The target was the cellobiose-specific IIB component of the PTS system from Marinilactibacillus.

Target sequence: MSRKHILLICATGMSTNMLVSKMRKAAEKHKLEVNITAVSANDADARLISEEIDIILLGPQVRYMKSKFLKKVEEKQIEVHVIETKDYGMMNADKILLEVLNGTEKNTDE

Starting binder sequence: SEKRERLIKRFVKRIEKLYDLLEEEAETEEIKEQIREVKEDFEEIIELAVKERGPLKYFVEAFADEILELMKKYGVDVEEFVKKLEEFVKVNQ

Predicted structure:
């Protein structure tokens, strides 16, 4: 049984850790088997090499990097999504988690 | 309230423009002016978050450190912003 691994890429700090914690709690509440971790944009490449990632979530601060990450993972089975700025600000962890795992198809947002 | 929703919407537009200017490596003065606009909206968000027990506290927690760092980096005066943040922290303990 393979657990999905969601990698949040954004500025590292207190707000990032809080969102990860809330998403982990949402996963427990919904009985979803996922690993959720975070990394800064500067360290993202190393993390993608060292770990198997299924879903990249970009914070609003780095949303411009979506096309960069899509190119990096185009030969892998890795989804790339951007967190909406309002959802990030509201810490809408349940919404973010469920939309990503239920197959949100917004792969071409600009 | 409608006032709160308009403020959030305006802040979201302004901080997204700031992110775009940073990525474009726009001129320092242009970035600094956008930081001031973001600062003004965010100070109002902090004031409302102090007065209201609702979701605005999450906005403060989500963006405050980043905005403060950008203000310091680009030389925007932080004194009033820090005072408002200190009041927010005190109320939310």
């Amino acid at each position: 049984m393979s657990r999905k691994h969601i990698l949040l890429i954004c500025a590292t700090g207190m707000s990032t850790n809080m969102l990860v914690s809330k998403m982990r709690k949402a996963a427990e509440k919904h009985k979803l088997e996922v690993n959720i971790t975070a990394v800064s944009a500067n360290d993202a490449d190393a993390r993608l090499i060292s770990e198997e990632i299924d879903i990249i979530l970009l914070g609003p601060q780095v949303r411009y990097m979506k096309s960069k990450f899509l190119k990096k993972v185009e030969e892998k089975q890795i989804e790339v999504h951007v967190i909406e700025t309002k959802d990030y600000g509201m810490m809408n962890a349940d919404k973010i988690l469920l939309e990503v795992l239920n197959g949100t198809e917004k792969n071409t947002d600009e | 309230s409608e006032k709160r929703e308009r403020l959030i919407k305006r802040f979201v537009k302004r901080i997204e423009k700031l992110y775009d200017l940073l990525e474009e490596e726009a001129e320092t003065e242009e970035i600094k002016e956008q930081i001031r606009e973001v600062k003004e909206d965010f100070e109002e968000i902090i004031e409302l978050a102090v007065k209201e027990r609702g979701p605005l506290k999450y906005f403060v927690e989500a963006f405050a450190d980043e905005i403060l760092e950008l203000m310091k980096k680009y030389g925007v005066d932080v004194e009033e912003f820090v005072k408002k943040l200190e009041e927010f922290v005190k109320v939310n303990q």

All structures and binding changes described here came from a model's predictions for each variant, and none was measured.

The first swap in the binder, Tyr58Gln, left predicted affinity essentially unchanged. Tyr58, on helix 3, lay against the target's Lys22 and Met91, whereas glutamine reached only Met91. The ring's contact with Lys22 therefore seemed dispensable in this setting. The starting design remained the parent, the best design so far and the basis of the next variant.

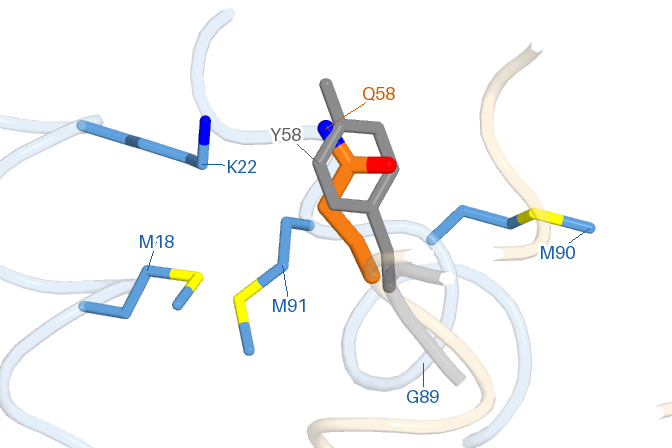
Tyr58Gln is shown with the old side chain in gray, the new one in orange, and target residues Met18, Lys22, Gly89, Met90 and Met91 in blue. Here and below, any dashes link polar atoms that lie close in one sampled model; the text follows the consensus of the predictions, so the two can differ.

Leu48Arg + Phe81Val scored above the parent and replaced it. Neither position 48, on helix 2, nor position 81, on helix 4, touched the target consistently before or after the change, so their contacts did not explain the gain. An indirect effect on how the binder's helices fitted together was possible, but it could not be assigned to either swap.

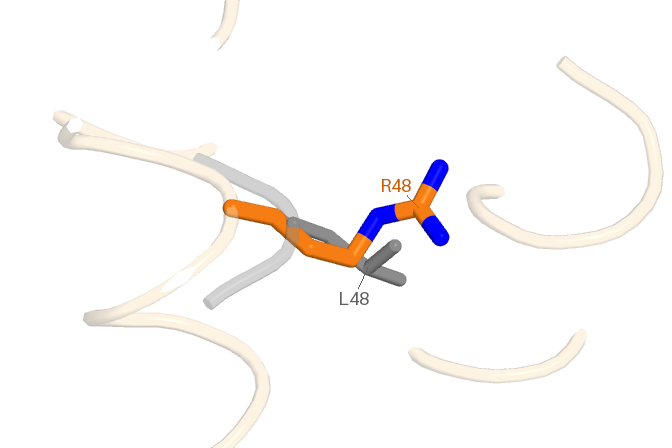
Leu48Arg is shown with no target residue near enough to be drawn.

With Val12His + Glu61Gln, computed binding went down sharply, and the parent was kept. Val12, on helix 1, had rested against the target's Thr85 and Lys86, and Glu61, on helix 3, against its Met18. The variant could not be placed reliably on the target. A larger, more polar histidine may have fitted poorly in the valine's space, although the swap at position 61 could also have contributed.

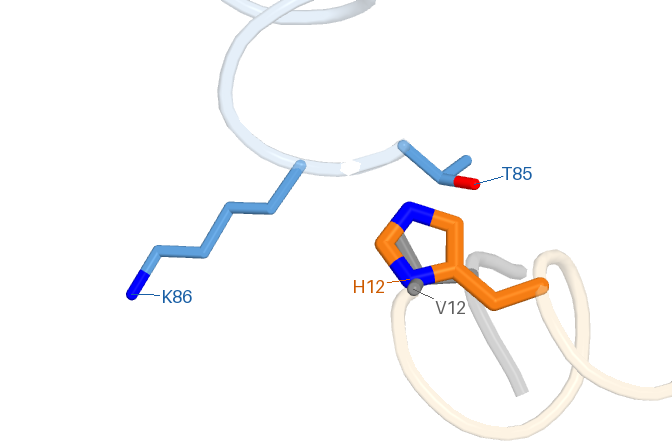
Val12His is shown beside target residues Thr85 and Lys86.

Phe59Leu + Glu61Tyr, both on helix 3, increased predicted affinity and was carried forward. Like the phenylalanine, Leu59 sat against the target's Gly89 and Met90 and formed a hydrogen bond between its own backbone and that of Gly89. Tyr61 kept the contact with target Met18, whose sulfur-containing side chain is generally a good partner for an aromatic ring. Elsewhere, binder Ile8 gained contact with Met90 and binder Ala62 with Gly89, while Glu16 lost its salt bridge to the target's Arg63 and Ala62 its backbone hydrogen bond to the target's Ser15. Closer nonpolar packing may have outweighed these polar losses, though neither swap could be credited alone.

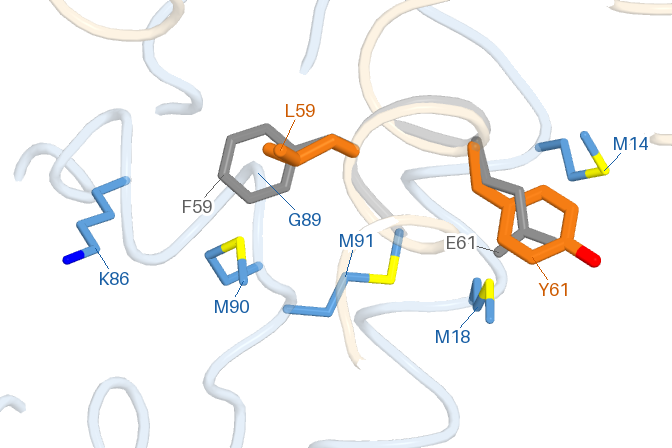
Phe59Leu + Glu61Tyr is shown among target residues including Met18, Gly89 and Met90.

Val12Glu + Ile15Glu scored far below the parent and was discarded. On helix 1, Val12 had touched the target's Thr85 and Lys86, and Ile15 had just grazed Thr85. With the glutamates, no dependable complex was predicted. Partly burying these charges probably cost more than the nearby lysine could repay.

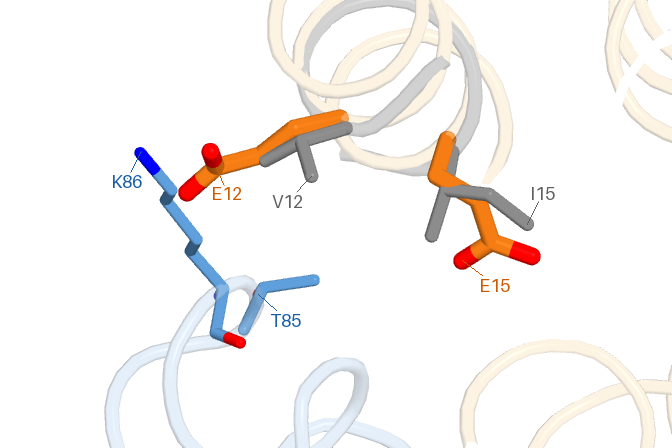
Val12Glu + Ile15Glu is shown beside target residues Thr85 and Lys86, with the variant laid onto the parent's pose.

Arg4Glu + Tyr61His scored about level with the parent and was not adopted. Position 4, on helix 1, made no lasting contact with the target with either charge. Histidine at 61 met the target's Met18 as tyrosine had, which suggested that a smaller ring could serve there too.

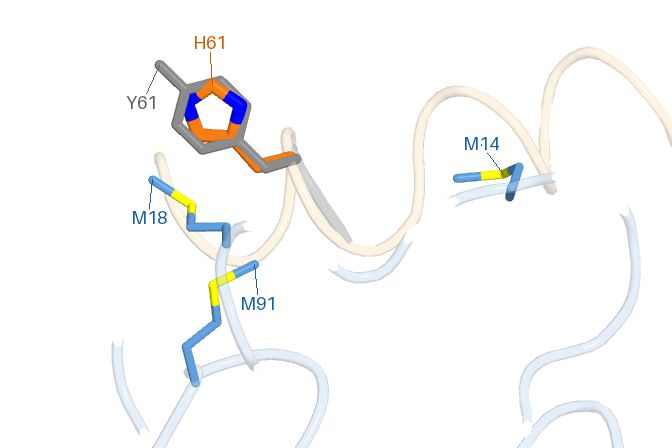
Tyr61His is shown with target residues Met14, Met18 and Met91.

Predicted affinity decreased steeply with Phe63Pro + Glu66Arg, leaving the parent in place. On helix 3, Phe63 had covered the target's Tyr88 and Gly89, and Glu66 had leaned on its Gln61. The variant's position on the target was uncertain. Proline removed the aromatic ring and, lacking a backbone amide hydrogen, may have distorted the helix, but its effect could not be separated from the charge reversal at 66.

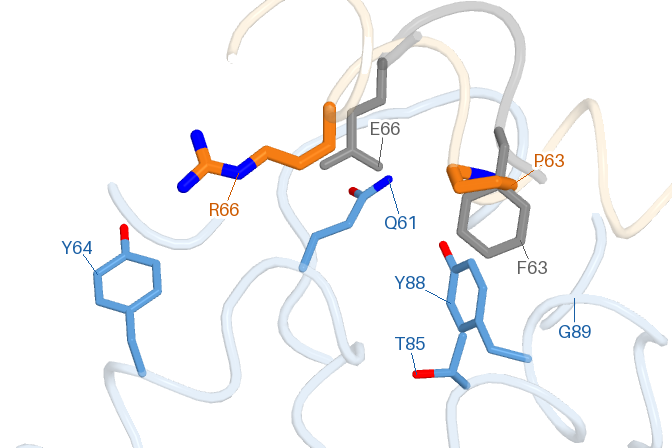
Phe63Pro + Glu66Arg is shown among target residues including Gln61, Tyr88 and Gly89.

Ile45Leu + Tyr61Val + Phe63Glu also scored far below the parent and was dropped. Ile45, on helix 2, had made no consistent target contact, whereas Tyr61 had met the target's Met18 and Phe63 its Tyr88 and Gly89. No convincing bound arrangement remained. A carboxylate in place of the nonpolar ring at 63 was a plausible cause, though valine, which favors helices only weakly, may have added to the loss.

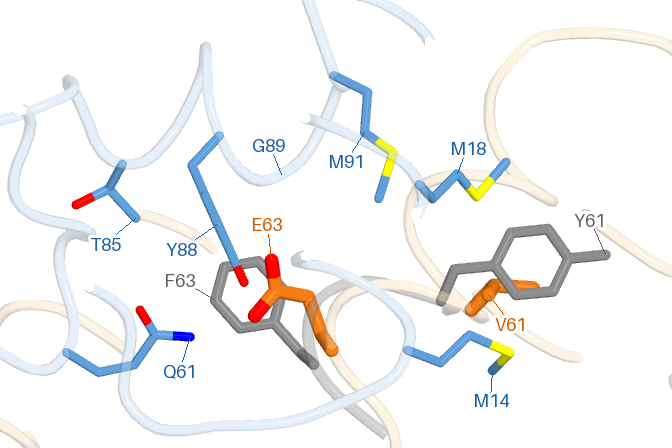
Tyr61Val + Phe63Glu is shown near target residues including Met18, Tyr88 and Gly89, with the variant laid onto the parent's pose.

For Pro55Tyr + Tyr58Met, both on helix 3, computed binding went down by a wide margin, and the parent stood. Tyr55 touched the target's Met90 as proline had. Tyr58 had by now spanned target Met18, Lys22, Met90 and Met91, but methionine reached only Lys22 and Met90. Binder Val12 also lost target Lys86, and binder Leu59 lost Met90. Losses on both helices suggested that the binder had shifted, whether from added bulk at 55, the missing ring at 58, or both.

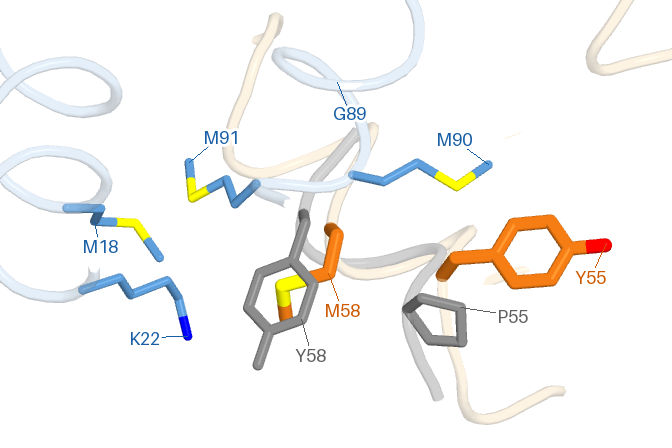
Pro55Tyr + Tyr58Met is shown among target residues including Met18, Lys22, Met90 and Met91.

Phe63Asn decreased predicted affinity greatly and was rejected. Without the ring that had lain on the target's Tyr88 and Gly89, the binder had no reliable placement. This single swap showed that position 63 mattered in its own right. Glycine leaves its backbone exposed to a broad, flat partner, and a short polar asparagine presumably could not cover both that surface and the neighboring tyrosine.

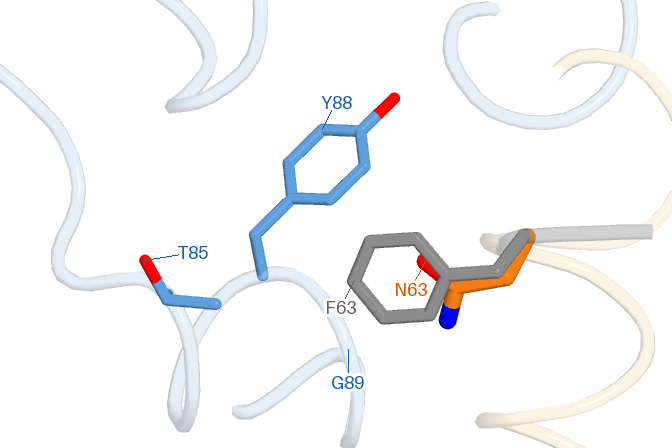
Phe63Asn is shown with target residues Thr85, Tyr88 and Gly89.

Computed binding went up with Glu66Phe, which became the parent. Both side chains rested on the target's Gln61, so the gain came without a new partner. The ring may have covered the glutamine's flat amide better, or spared the cost of holding a charge at the interface.

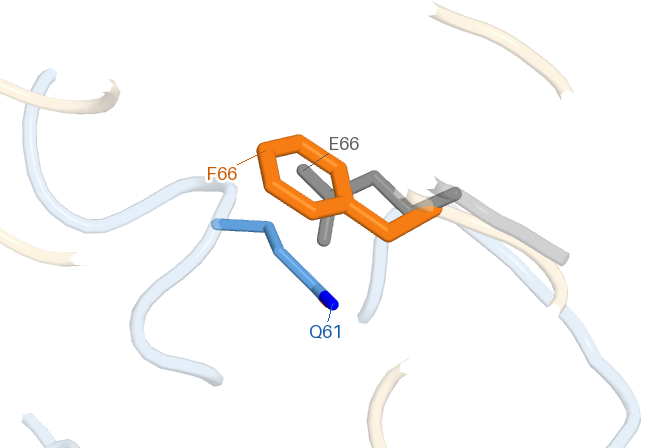
Glu66Phe is shown beside target residue Gln61.

Tyr19Ile + Tyr58Ile + Asp65Ile scored far below this parent and was set aside. Tyr19, on helix 1, had reached the target's Pro60, Gln61, Arg63 and Thr85, of which isoleucine kept only Pro60 and Arg63. Ile58 held target Met90 and Met91 but gave up Met18 and Lys22. On helix 3, Ile65 settled against target Thr12, which Asp65 had only brushed, along with Met14. Binder Ala62 gained a backbone hydrogen bond to Gln61, but binder Leu59 lost its own to target Gly89, and binder Glu23 no longer lay against Arg63. The loss of both broad rings probably outweighed the new contacts, although the swaps were not separated here.

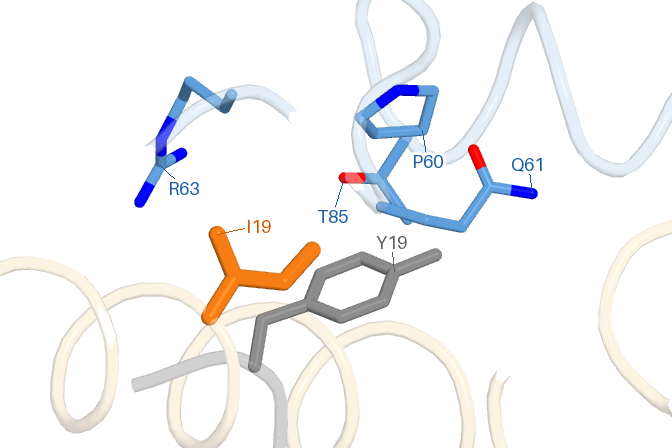
Tyr19Ile is shown with target residues Pro60, Gln61, Arg63 and Thr85.

Tyr19Val decreased predicted affinity and was not retained. Valine touched only the target's Arg63, giving up Pro60, Gln61 and Thr85, and binder Glu23 again lost its packing against Arg63. Target Gln61 gained a backbone hydrogen bond with binder Ala62 and a contact with binder Phe63, but these did not compensate. Position 19 appeared to need the reach of a large side chain to bridge the Pro60 loop and Thr85.

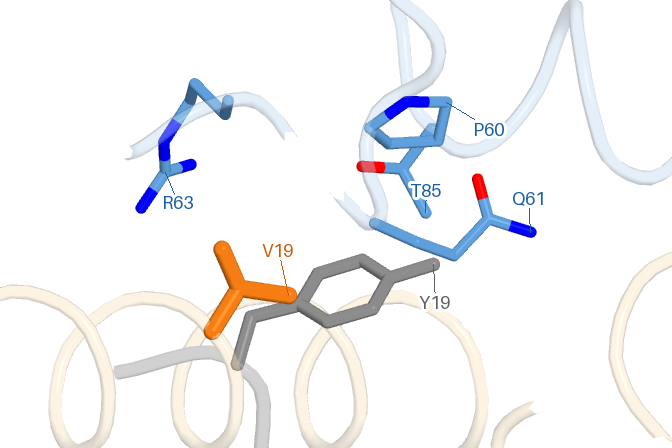
Tyr19Val is shown with target residues Pro60, Gln61, Arg63 and Thr85.

Asp20Thr + Glu43Leu + Asp65Glu scored above the parent and took its place. On helix 1, Thr20 formed a hydrogen bond to the target's Arg63 where aspartate had formed a salt bridge. Position 43, on helix 2, had no lasting target contact in either form. Glu65, a methylene longer than aspartate, turned a glancing approach to target Thr12 and Met14 into firmer contact with Thr12. That reach may have helped, as may the removal of aspartates from helices, but no swap was tested alone.

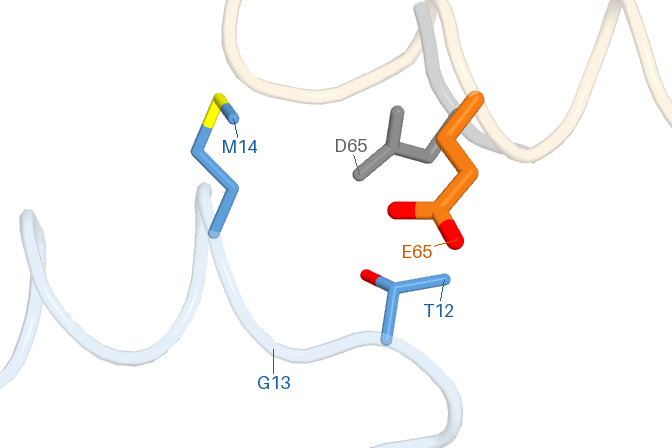
Asp65Glu is shown with target residues Thr12, Gly13 and Met14.

With Glu16Lys + Pro55Leu, computed binding went down heavily, and the parent was kept. Glu16, on helix 1, had lain against the target's Thr85 and Pro55 against its Met90, whereas the variant had no well-defined bound position. Lysine may have been repelled by the nearby target Arg63, and replacing proline may have altered the local shape of helix 3.

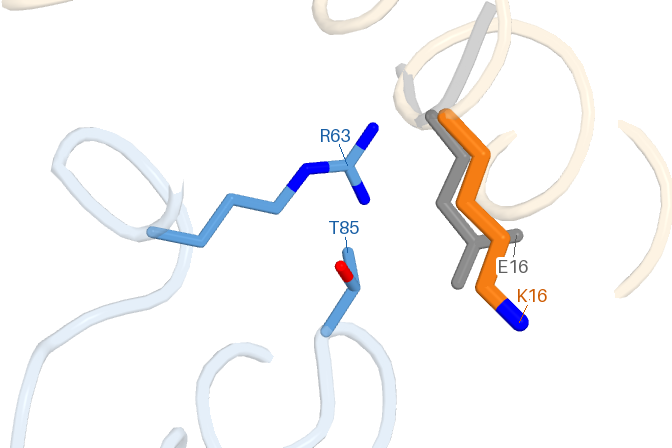
Glu16Lys is shown near target residues Arg63 and Thr85, with the variant laid onto the parent's pose.

Glu16Leu + Phe63Leu brought another large decrease in predicted affinity and was discarded. In the parent, Glu16 met the target's Thr85 and Phe63 its Tyr88 and Gly89, but the variant's complex was too uncertain to interpret. The result hinted that a nonpolar side chain without a ring was insufficient at 63, though losing the acid at 16 could also have been responsible.

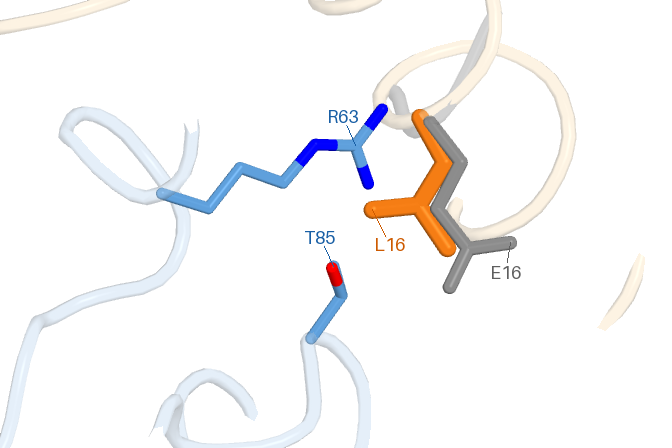
Glu16Leu is shown near target residues Arg63 and Thr85, with the variant laid onto the parent's pose.

Glu5Lys + Val12Leu + Glu16Asp, all on helix 1, scored below the parent and was not adopted. Lys5 lost the salt bridge that glutamate had made with the target's Lys86, while Leu12 kept valine's contacts with target Thr85 and Lys86. Asp16 exchanged packing against Thr85 for a hydrogen bond to it, plus a salt bridge and a backbone hydrogen bond to target Arg63. Binder Tyr58 gained contact with target Met18, but binder Leu59 lost its backbone bond to target Gly89. The charge reversal and the lost backbone bond may together have outweighed the new interactions.

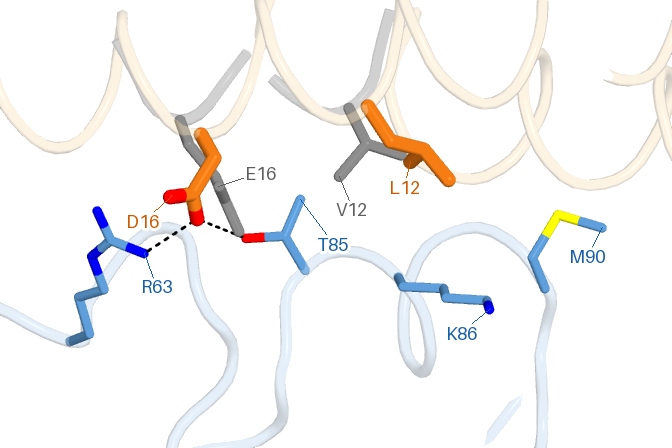
Val12Leu + Glu16Asp is shown with target residues Arg63, Thr85, Lys86 and Met90.

The best design overall carried Asp20Thr + Glu43Leu + Leu48Arg + Phe59Leu + Glu61Tyr + Asp65Glu + Glu66Phe + Phe81Val. It scored far above the starting design, and its interface was predicted with confidence.

Final binder sequence: SEKRERLIKRFVKRIEKLYTLLEEEAETEEIKEQIREVKEDFLEIIERAVKERGPLKYLVYAFAEFILELMKKYGVDVEEVVKKLEEFVKVNQ

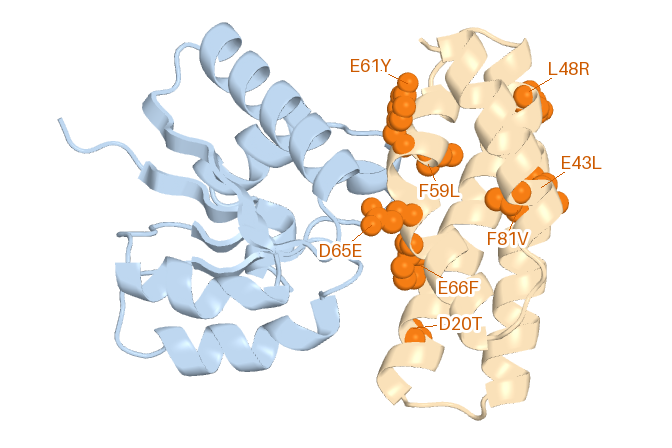
The whole final complex is shown with the target in pale blue, the binder in pale orange, and the side chains that differ from the start as orange spheres.

The predictions favored an interface carried by binder helices 1 and 3. On helix 3, they favored a largely nonpolar face against the target stretch from Tyr88 to Met91, built from Pro55, Tyr58, Leu59 with its backbone bond to target Gly89, a small Ala62 and an aromatic Phe63. Beside this face sat a ring at 61 against target Met18, Glu65 against target Thr12, and phenylalanine at 66 against target Gln61. On helix 1, they favored nonpolar side chains at 8, 12 and 15, a large ring at 19, and acidic or hydrogen-bonding groups near the target's positive charges, with Glu5 at Lys86 and Glu16, Thr20 and Glu23 around Arg63. The evidence was most direct at binder positions 19, 63 and 66, where single swaps favored an aromatic ring, while position 58 tolerated glutamine in the starting design.

The predictions argued against shrinking Tyr19 or replacing Phe63. Less certainly, because the swaps came in groups, they also disfavored polar or charged side chains at 12 and 15, lysine at 5 or 16, and replacement of Pro55.